The target is TsaE, a tRNA threonylcarbamoyladenosine biosynthesis protein from the Patescibacteria group, possibly just one domain of it: MEFITKSASETKSLGEKIAVDLAISHQPLVIALTGNLGSGKTTFVQGFAKGLGLKARIISPTFILMRKYGENFYHVDLYRLEGNIESEVRNLGIEDIWKDPKNIVVIEWAEKIKKMIPKSAQWIKFENLGKDERKITINH

The starting binder is a nanobody: QVQLQESGGGLVQAGGSLRLSCAVSGITFSDRNMYWYRQAPGKQRELVAIIDEDGGAIYADSAKGRFTISRDNTKNTVYLQMDNLKPEDTAVYYCNALEDRRDYWGQGTQVTVSS

Predicted complex (target, then binder):
């Protein structure tokens, strides 16, 4: 399923609704995001967190790798990891976090660890179409 | 009491058009996103379109270029204009709103597209 958004506000609105829908009908513990810098991933996560009822300002954890919000929401960004990425993720305990069924984990640059990502994960692809347009594809 | 009431469904031939309406009461309409969903027989309910408070519209790929979501804040009403209808558009169409992270649903309006 694909969506075109034309502003940051629209990208947030989509993220919010997807979070509500996942909470009601299907609750994947891992949301795997792919897409280049500036493709709308963090903007989507801001809306997604709002849909979960979080009030904190969501800032991508690019340099610190992971940030926890509330009791069970984790925002992970793998952009800076290089080399033995799967070993780094395992040693940081990130895999243990998404194995806990109460946790919700959003992972930016998730393709770097695609083999580790649970098969039940929700994959979302972000493409910059120029100007303020983004293509957001929701699939497995 | 929050109420969403859909109307405008019916039987239409393929290639035809329908305009759905959803009247909203019991919540503040002008400052919130509105949604259309549909549920085809034997399928899960799926998001069709979103309209934000400023009239910005988001469409699923199945609706893109054929459906237009709009709103009239003076009438507390959201619309779905459906053009070039296809048999696969046959579904119950639901209006939806969020308030305080709670979903509110209308009872739905049936759209049937004959080949």

Residues are numbered sequentially along each chain, not by an antibody scheme. All structures here are computed, and every verdict on binding is a prediction from a modeled interface, not a measurement.

The site spans the target's opening strand, Met1 to Thr5, the helix carrying Ser9 through Ile24, and a patch from Lys50 to Gly53. The nanobody's Leu47, Ile58 and Ala60 gather around Phe3 on the strand, while its Asp61 makes a backbone hydrogen bond with target Glu2. On the helix, Lys17 meets the binder's Tyr35, Tyr37, Asn96, Leu98 and Asp103. Each mutant is compared with the current lead, initially this starting design.

The first mutant puts isoleucine in place of Tyr35, which rests against target Lys17, and valine in place of Ile58, which covers target Phe3, Thr5 and Glu10. It scores far below the start and is dropped. The model cannot place it reliably, so there are no new contacts to read. Both side chains shrink, which may leave gaps against the helix and strand.

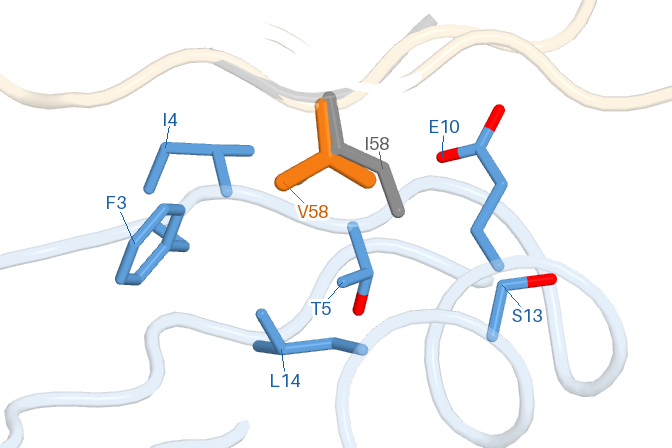
Valine in place of Ile58, overlaid on the earlier pose near target Phe3, Thr5 and Glu10, with the old side chain gray, the new one orange and target residues blue. Throughout, dashed lines are the polar contacts of just the one model drawn; the discussion ignores those that don't recur across predictions.

Next come asparagine in place of Asp52, which grazes target Ser9 and Ser13, and valine in place of Tyr59, which skims the target strand from Glu2 to Ile4. This is a better predicted binder, and both changes enter the current lead. Asn52 hydrogen-bonds to target Ser9 and binder Ile50 settles against Ser13, although contacts with target Met1 and Ile4 are lost. A neutral amide may suit the neighborhood of acidic Glu10 better than a carboxylate, but the valine's share is unknown.

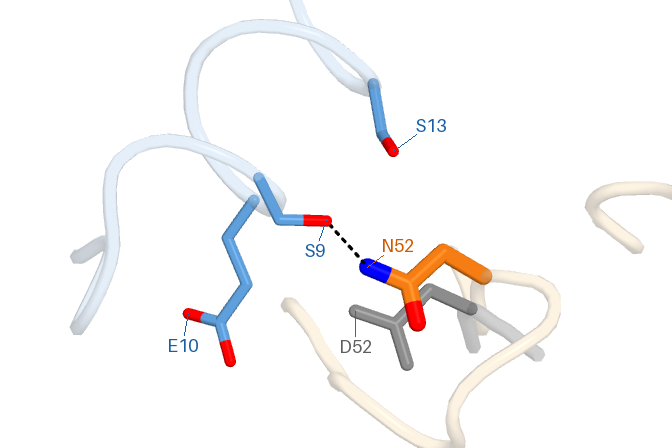
Asparagine in place of Asp52, with target Ser9, Glu10 and Ser13.

Another mutant has leucine in place of both Tyr35, beside target Lys17, and Arg101, a CDR3 residue lying against target Gly53. The calculation strongly disfavors it, and the lead stands. No dependable binding arrangement emerges. Losing the aromatic ring, the positive charge or both could be responsible.

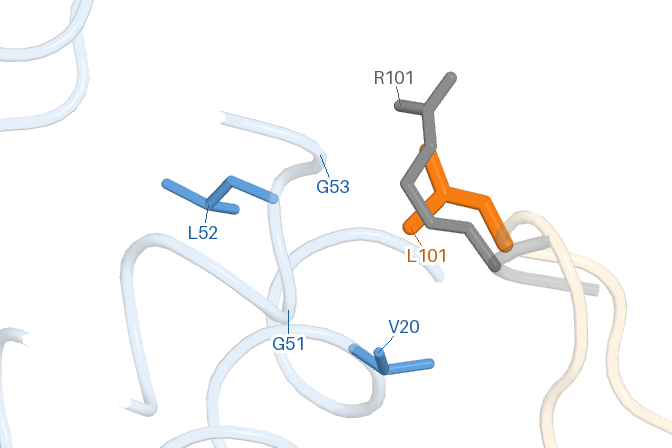
Leucine in place of Arg101, overlaid on the earlier pose near target Val20 and Gly51 to Gly53.

Phenylalanine in place of Tyr35 keeps a ring at the position facing target Lys17. It comes with phenylalanine in place of Gly56, which only brushes target Glu10. The pair scores far below the current lead and is discarded. Its placement on the target is uncertain. The tyrosine hydroxyl may matter, or CDR2 may not accommodate a bulky ring where it had a flexible glycine.

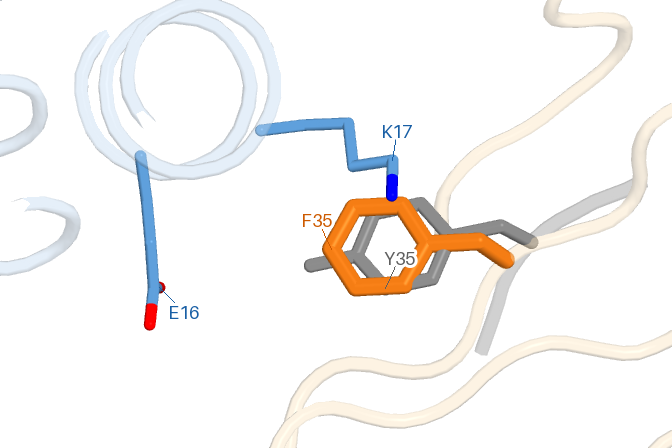
Phenylalanine in place of Tyr35, with target Glu16 and Lys17.

Phenylalanine in place of Tyr35 appears again, now with aspartate in place of Ile58, the residue over target Phe3, Thr5 and Glu10. This is a much poorer predicted binder, and neither change is kept. The model finds no trustworthy complex. A carboxylate seems ill suited to a spot between an aromatic ring and a glutamate, though the missing hydroxyl remains a suspect too.

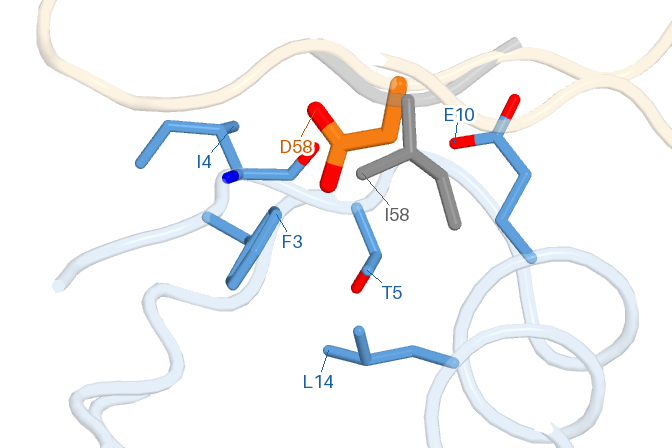
Aspartate in place of Ile58, overlaid on the earlier pose near target Phe3, Thr5 and Glu10.

The next mutant carries asparagine in place of Asp54, in light contact with target Ser9, and tyrosine in place of Arg101, next to target Gly53. It scores far below the current lead and is set aside. Both new residues keep those contacts. Elsewhere, binder Asn33 gains a hydrogen bond to target Glu16, and binder Asp103 loses its packing against Ile24. These small shifts do not explain so large a drop, though the loss of arginine's charge may contribute.

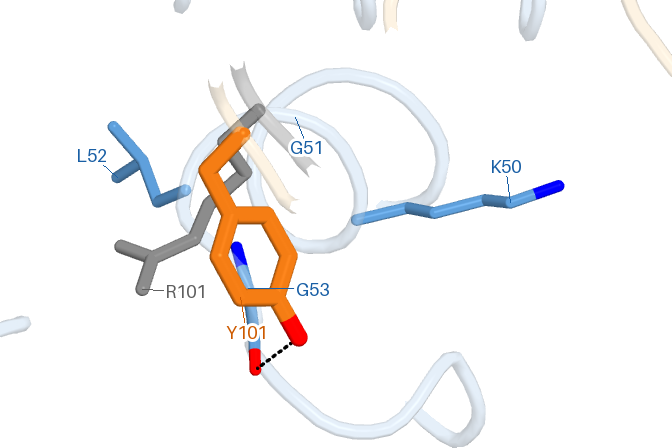
Tyrosine in place of Arg101, with target Lys50 to Gly53.

In CDR2, valine goes in place of Ala57, whose backbone hydrogen-bonds to target Glu10, and leucine in place of Ile58, over target Phe3 and Thr5. The mutant is heavily disfavored by the calculation, so the lead is unchanged. It cannot be positioned with confidence. Leucine matches isoleucine in size and greasiness, so exact shape may matter here, or the branched valine may disturb the neighboring backbone.

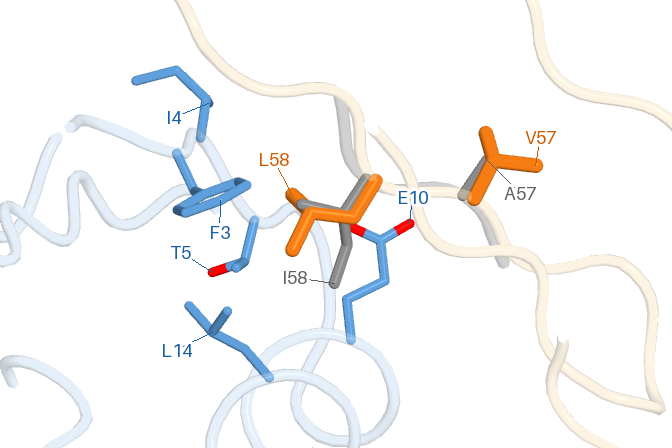
Leucine in place of Ile58 and valine in place of Ala57, with target Phe3, Thr5, Glu10 and Leu14.

In CDR1, threonine goes in place of Asp31 and leucine in place of Met34, neither of which touches the target consistently. The mutant scores above the current lead and replaces it. The new residues make no lasting contact either, but binder Asn52 gains a hydrogen bond to target Ser13, and binder Asp54 gains one to Ser9. The benefit is presumably indirect, perhaps through a shift in how CDR1 supports CDR2.

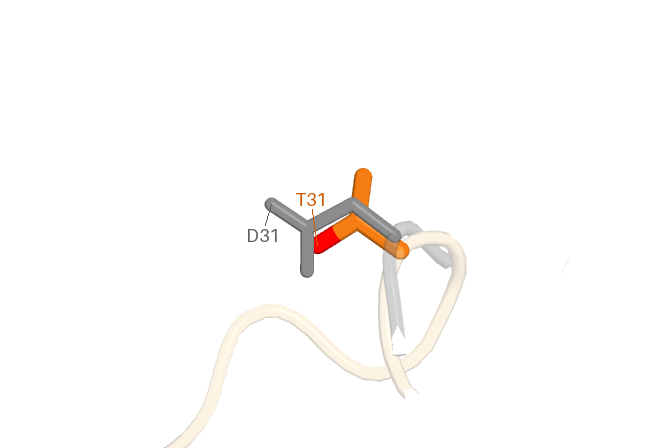
Threonine in place of Asp31, with no target residue near enough to draw.

Then comes leucine in place of Asn52, which hydrogen-bonds to target Ser9 and Ser13, along with the original tyrosine in place of Val59, which grazes target Glu2 and Phe3. The calculation favors this mutant, and both changes are carried forward. The binder's Leu52 lies against target Glu10 and Ser13, while Tyr59 only skims the strand. Binder Tyr37 recovers its hydrogen bond to Lys17 and Ala60 its contact with Met1, while Asp54 loses its bond to Ser9. Like asparagine, leucine avoids a negative charge near Glu10, and its packing may compensate for the lost hydrogen bonds. The returning tyrosine may also help.

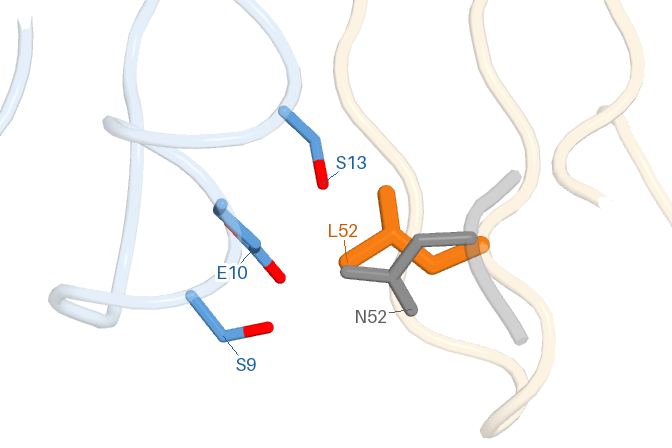
Leucine in place of Asn52, with target Ser9, Glu10 and Ser13.

In CDR3, histidine goes in place of Arg101, now resting on the target's own Leu52 and Gly53, and asparagine in place of Asp103, which forms a salt bridge with target Lys17, touches Ile24 and sits near the like-charged Asp21. The mutant scores about level with the current lead and is not adopted. His101 stays against Gly53 and hydrogen-bonds to the backbone of target Lys50. Asn103 hydrogen-bonds to Lys17 and Asp21, and binder Leu98 leans on Lys17. Relief of charge repulsion may offset the lost salt bridge.

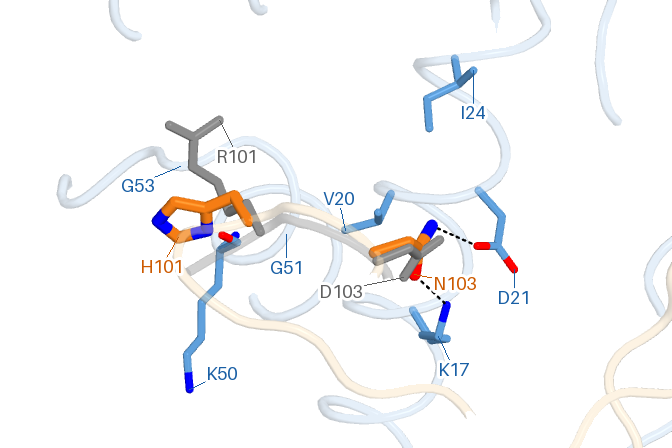
Histidine in place of Arg101 and asparagine in place of Asp103, with target Lys17, Asp21, Lys50 and Gly53.

Tryptophan in place of both Tyr35 and Ile58 enlarges the side chains facing target Lys17 and Phe3. The result is a far poorer predicted binder and is dropped. No convincing placement is found. Crowding is plausible, and since mutants with smaller residues also fell, these positions may need a close fit.

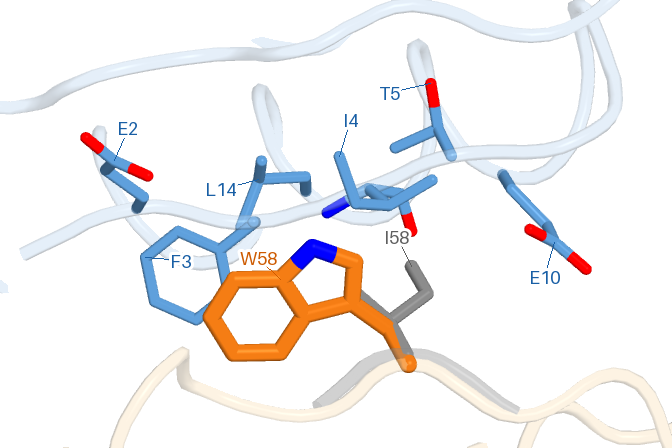
Tryptophan in place of Ile58, overlaid on the earlier pose near target Phe3, Thr5 and Glu10.

The following mutant has arginine in place of Tyr59, which skims the target strand, and isoleucine in place of Arg101, against target Leu52 and Gly53. It scores far below the current lead, which stays. Arg59 keeps the same faint contacts, while Ile101 only brushes target Lys50, Gly51 and Gly53. A short, branched hydrocarbon may fit this patch poorly, although the new charge at position 59 could also be costly.

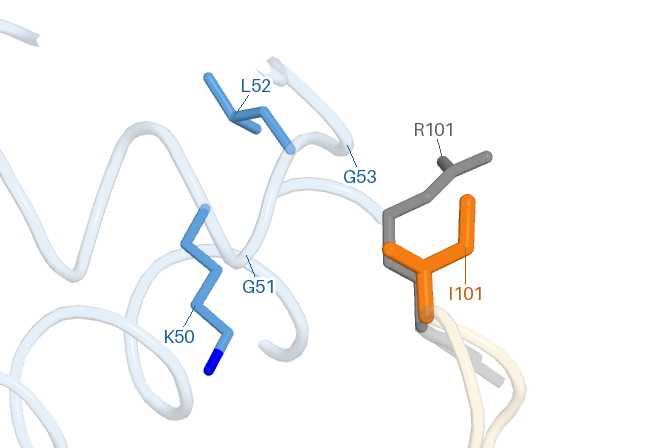
Isoleucine in place of Arg101, with target Lys50 to Gly53.

Lysine in place of Arg101, at that same patch, is paired with asparagine in place of Gly56, at the edge of target Glu10. The calculation has no clear preference, so the lead is retained. Lys101 still lies against target Gly53, and Asn56 still grazes Glu10. Long and positively charged, lysine seems a reasonable stand-in for arginine, and position 56 apparently does not require glycine.

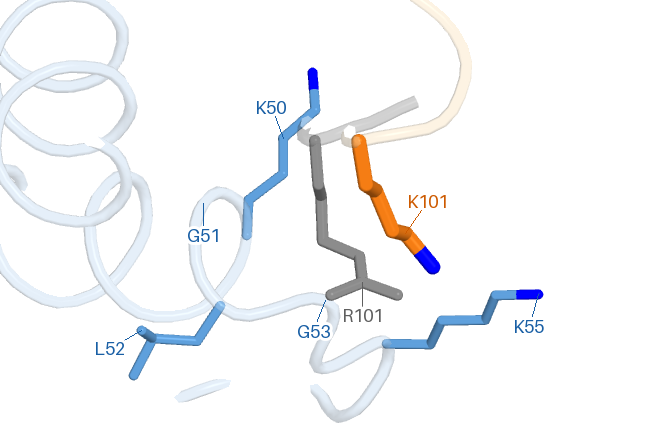
Lysine in place of Arg101, with target Lys50 to Gly53 and Lys55.

Asparagine in place of Asp103, the salt-bridge partner of target Lys17, returns with proline in place of Glu53, which has no persistent target contact. Predicted binding is essentially unchanged, and neither change is taken up. Asn103 hydrogen-bonds to Lys17, again suggesting that a neutral partner can serve this lysine.

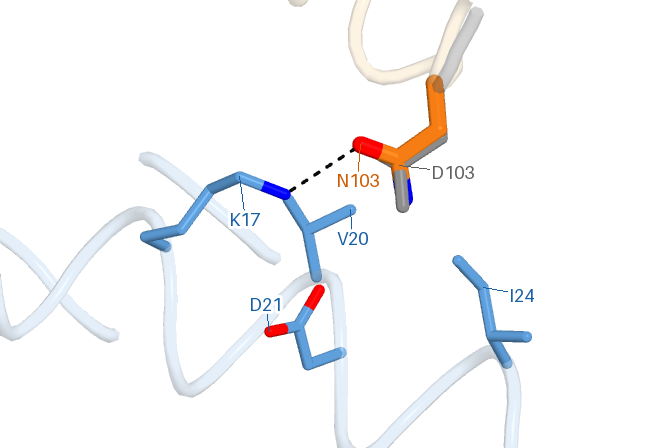
Asparagine in place of Asp103, with target Lys17, Val20, Asp21 and Ile24.

Another mutant puts serine in place of both Ile58, over target Phe3, and Asp103, beside target Lys17 and Ile24. It is strongly disfavored by the calculation and is discarded. The model gives no reliable view of its contacts. Serine is probably too small and polar to replace isoleucine's packing, and at position 103 it may fall short of the lysine.

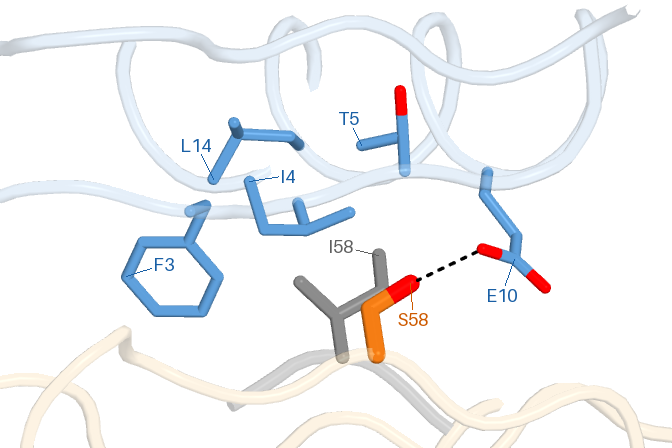
Serine in place of Ile58, with target Phe3, Thr5, Glu10 and Leu14.

The best design overall is the mutant that introduced the binder's Leu52 and restored Tyr59: QVQLQESGGGLVQAGGSLRLSCAVSGITFSTRNLYWYRQAPGKQRELVAIILEDGGAIYADSAKGRFTISRDNTKNTVYLQMDNLKPEDTAVYYCNALEDRRDYWGQGTQVTVSS

Relative to the start, it has threonine in place of Asp31, leucine in place of Met34 and leucine in place of Asp52. It is a far better predicted binder, with a confidently modeled interface.

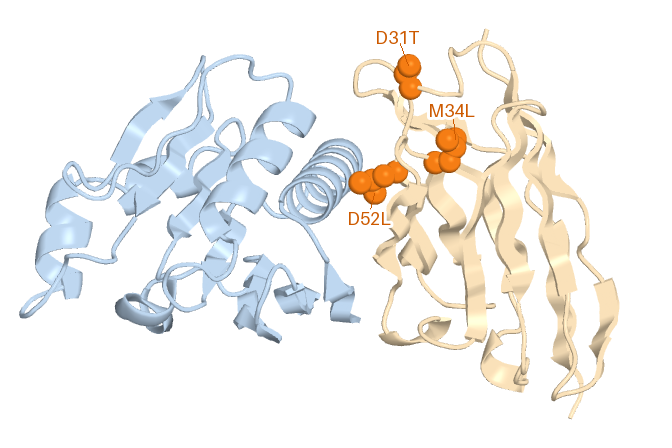
The final complex, with the target pale blue, the binder pale orange and the side chains that differ from the start as orange spheres.

On the target's helix, the predictions favor surrounding Lys17 with aromatic packing and polar partners: the binder's Tyr35, Tyr37, Asn96 and aspartate or asparagine at 103. Hydrophobic Ile50 and Leu98 cover target Leu14 and Val20. Along the strand, the favored designs keep Leu47, Ile58 and Ala60 around target Phe3, and the backbone bond from Asp61 to target Glu2. Of these binder positions, only 35, 58 and 103 were varied.

The calculation also favors an uncharged residue at binder position 52, with leucine in the best design, and the Thr31 and Leu34 pair behind the interface. At 101, it accepts arginine, lysine or histidine. The changes to avoid are replacing Tyr35 or Ile58 and putting leucine, isoleucine or tyrosine at 101. Every such mutant is a much poorer predicted binder, although each carries two changes, so the warning rests on a recurring pattern and not on isolated tests.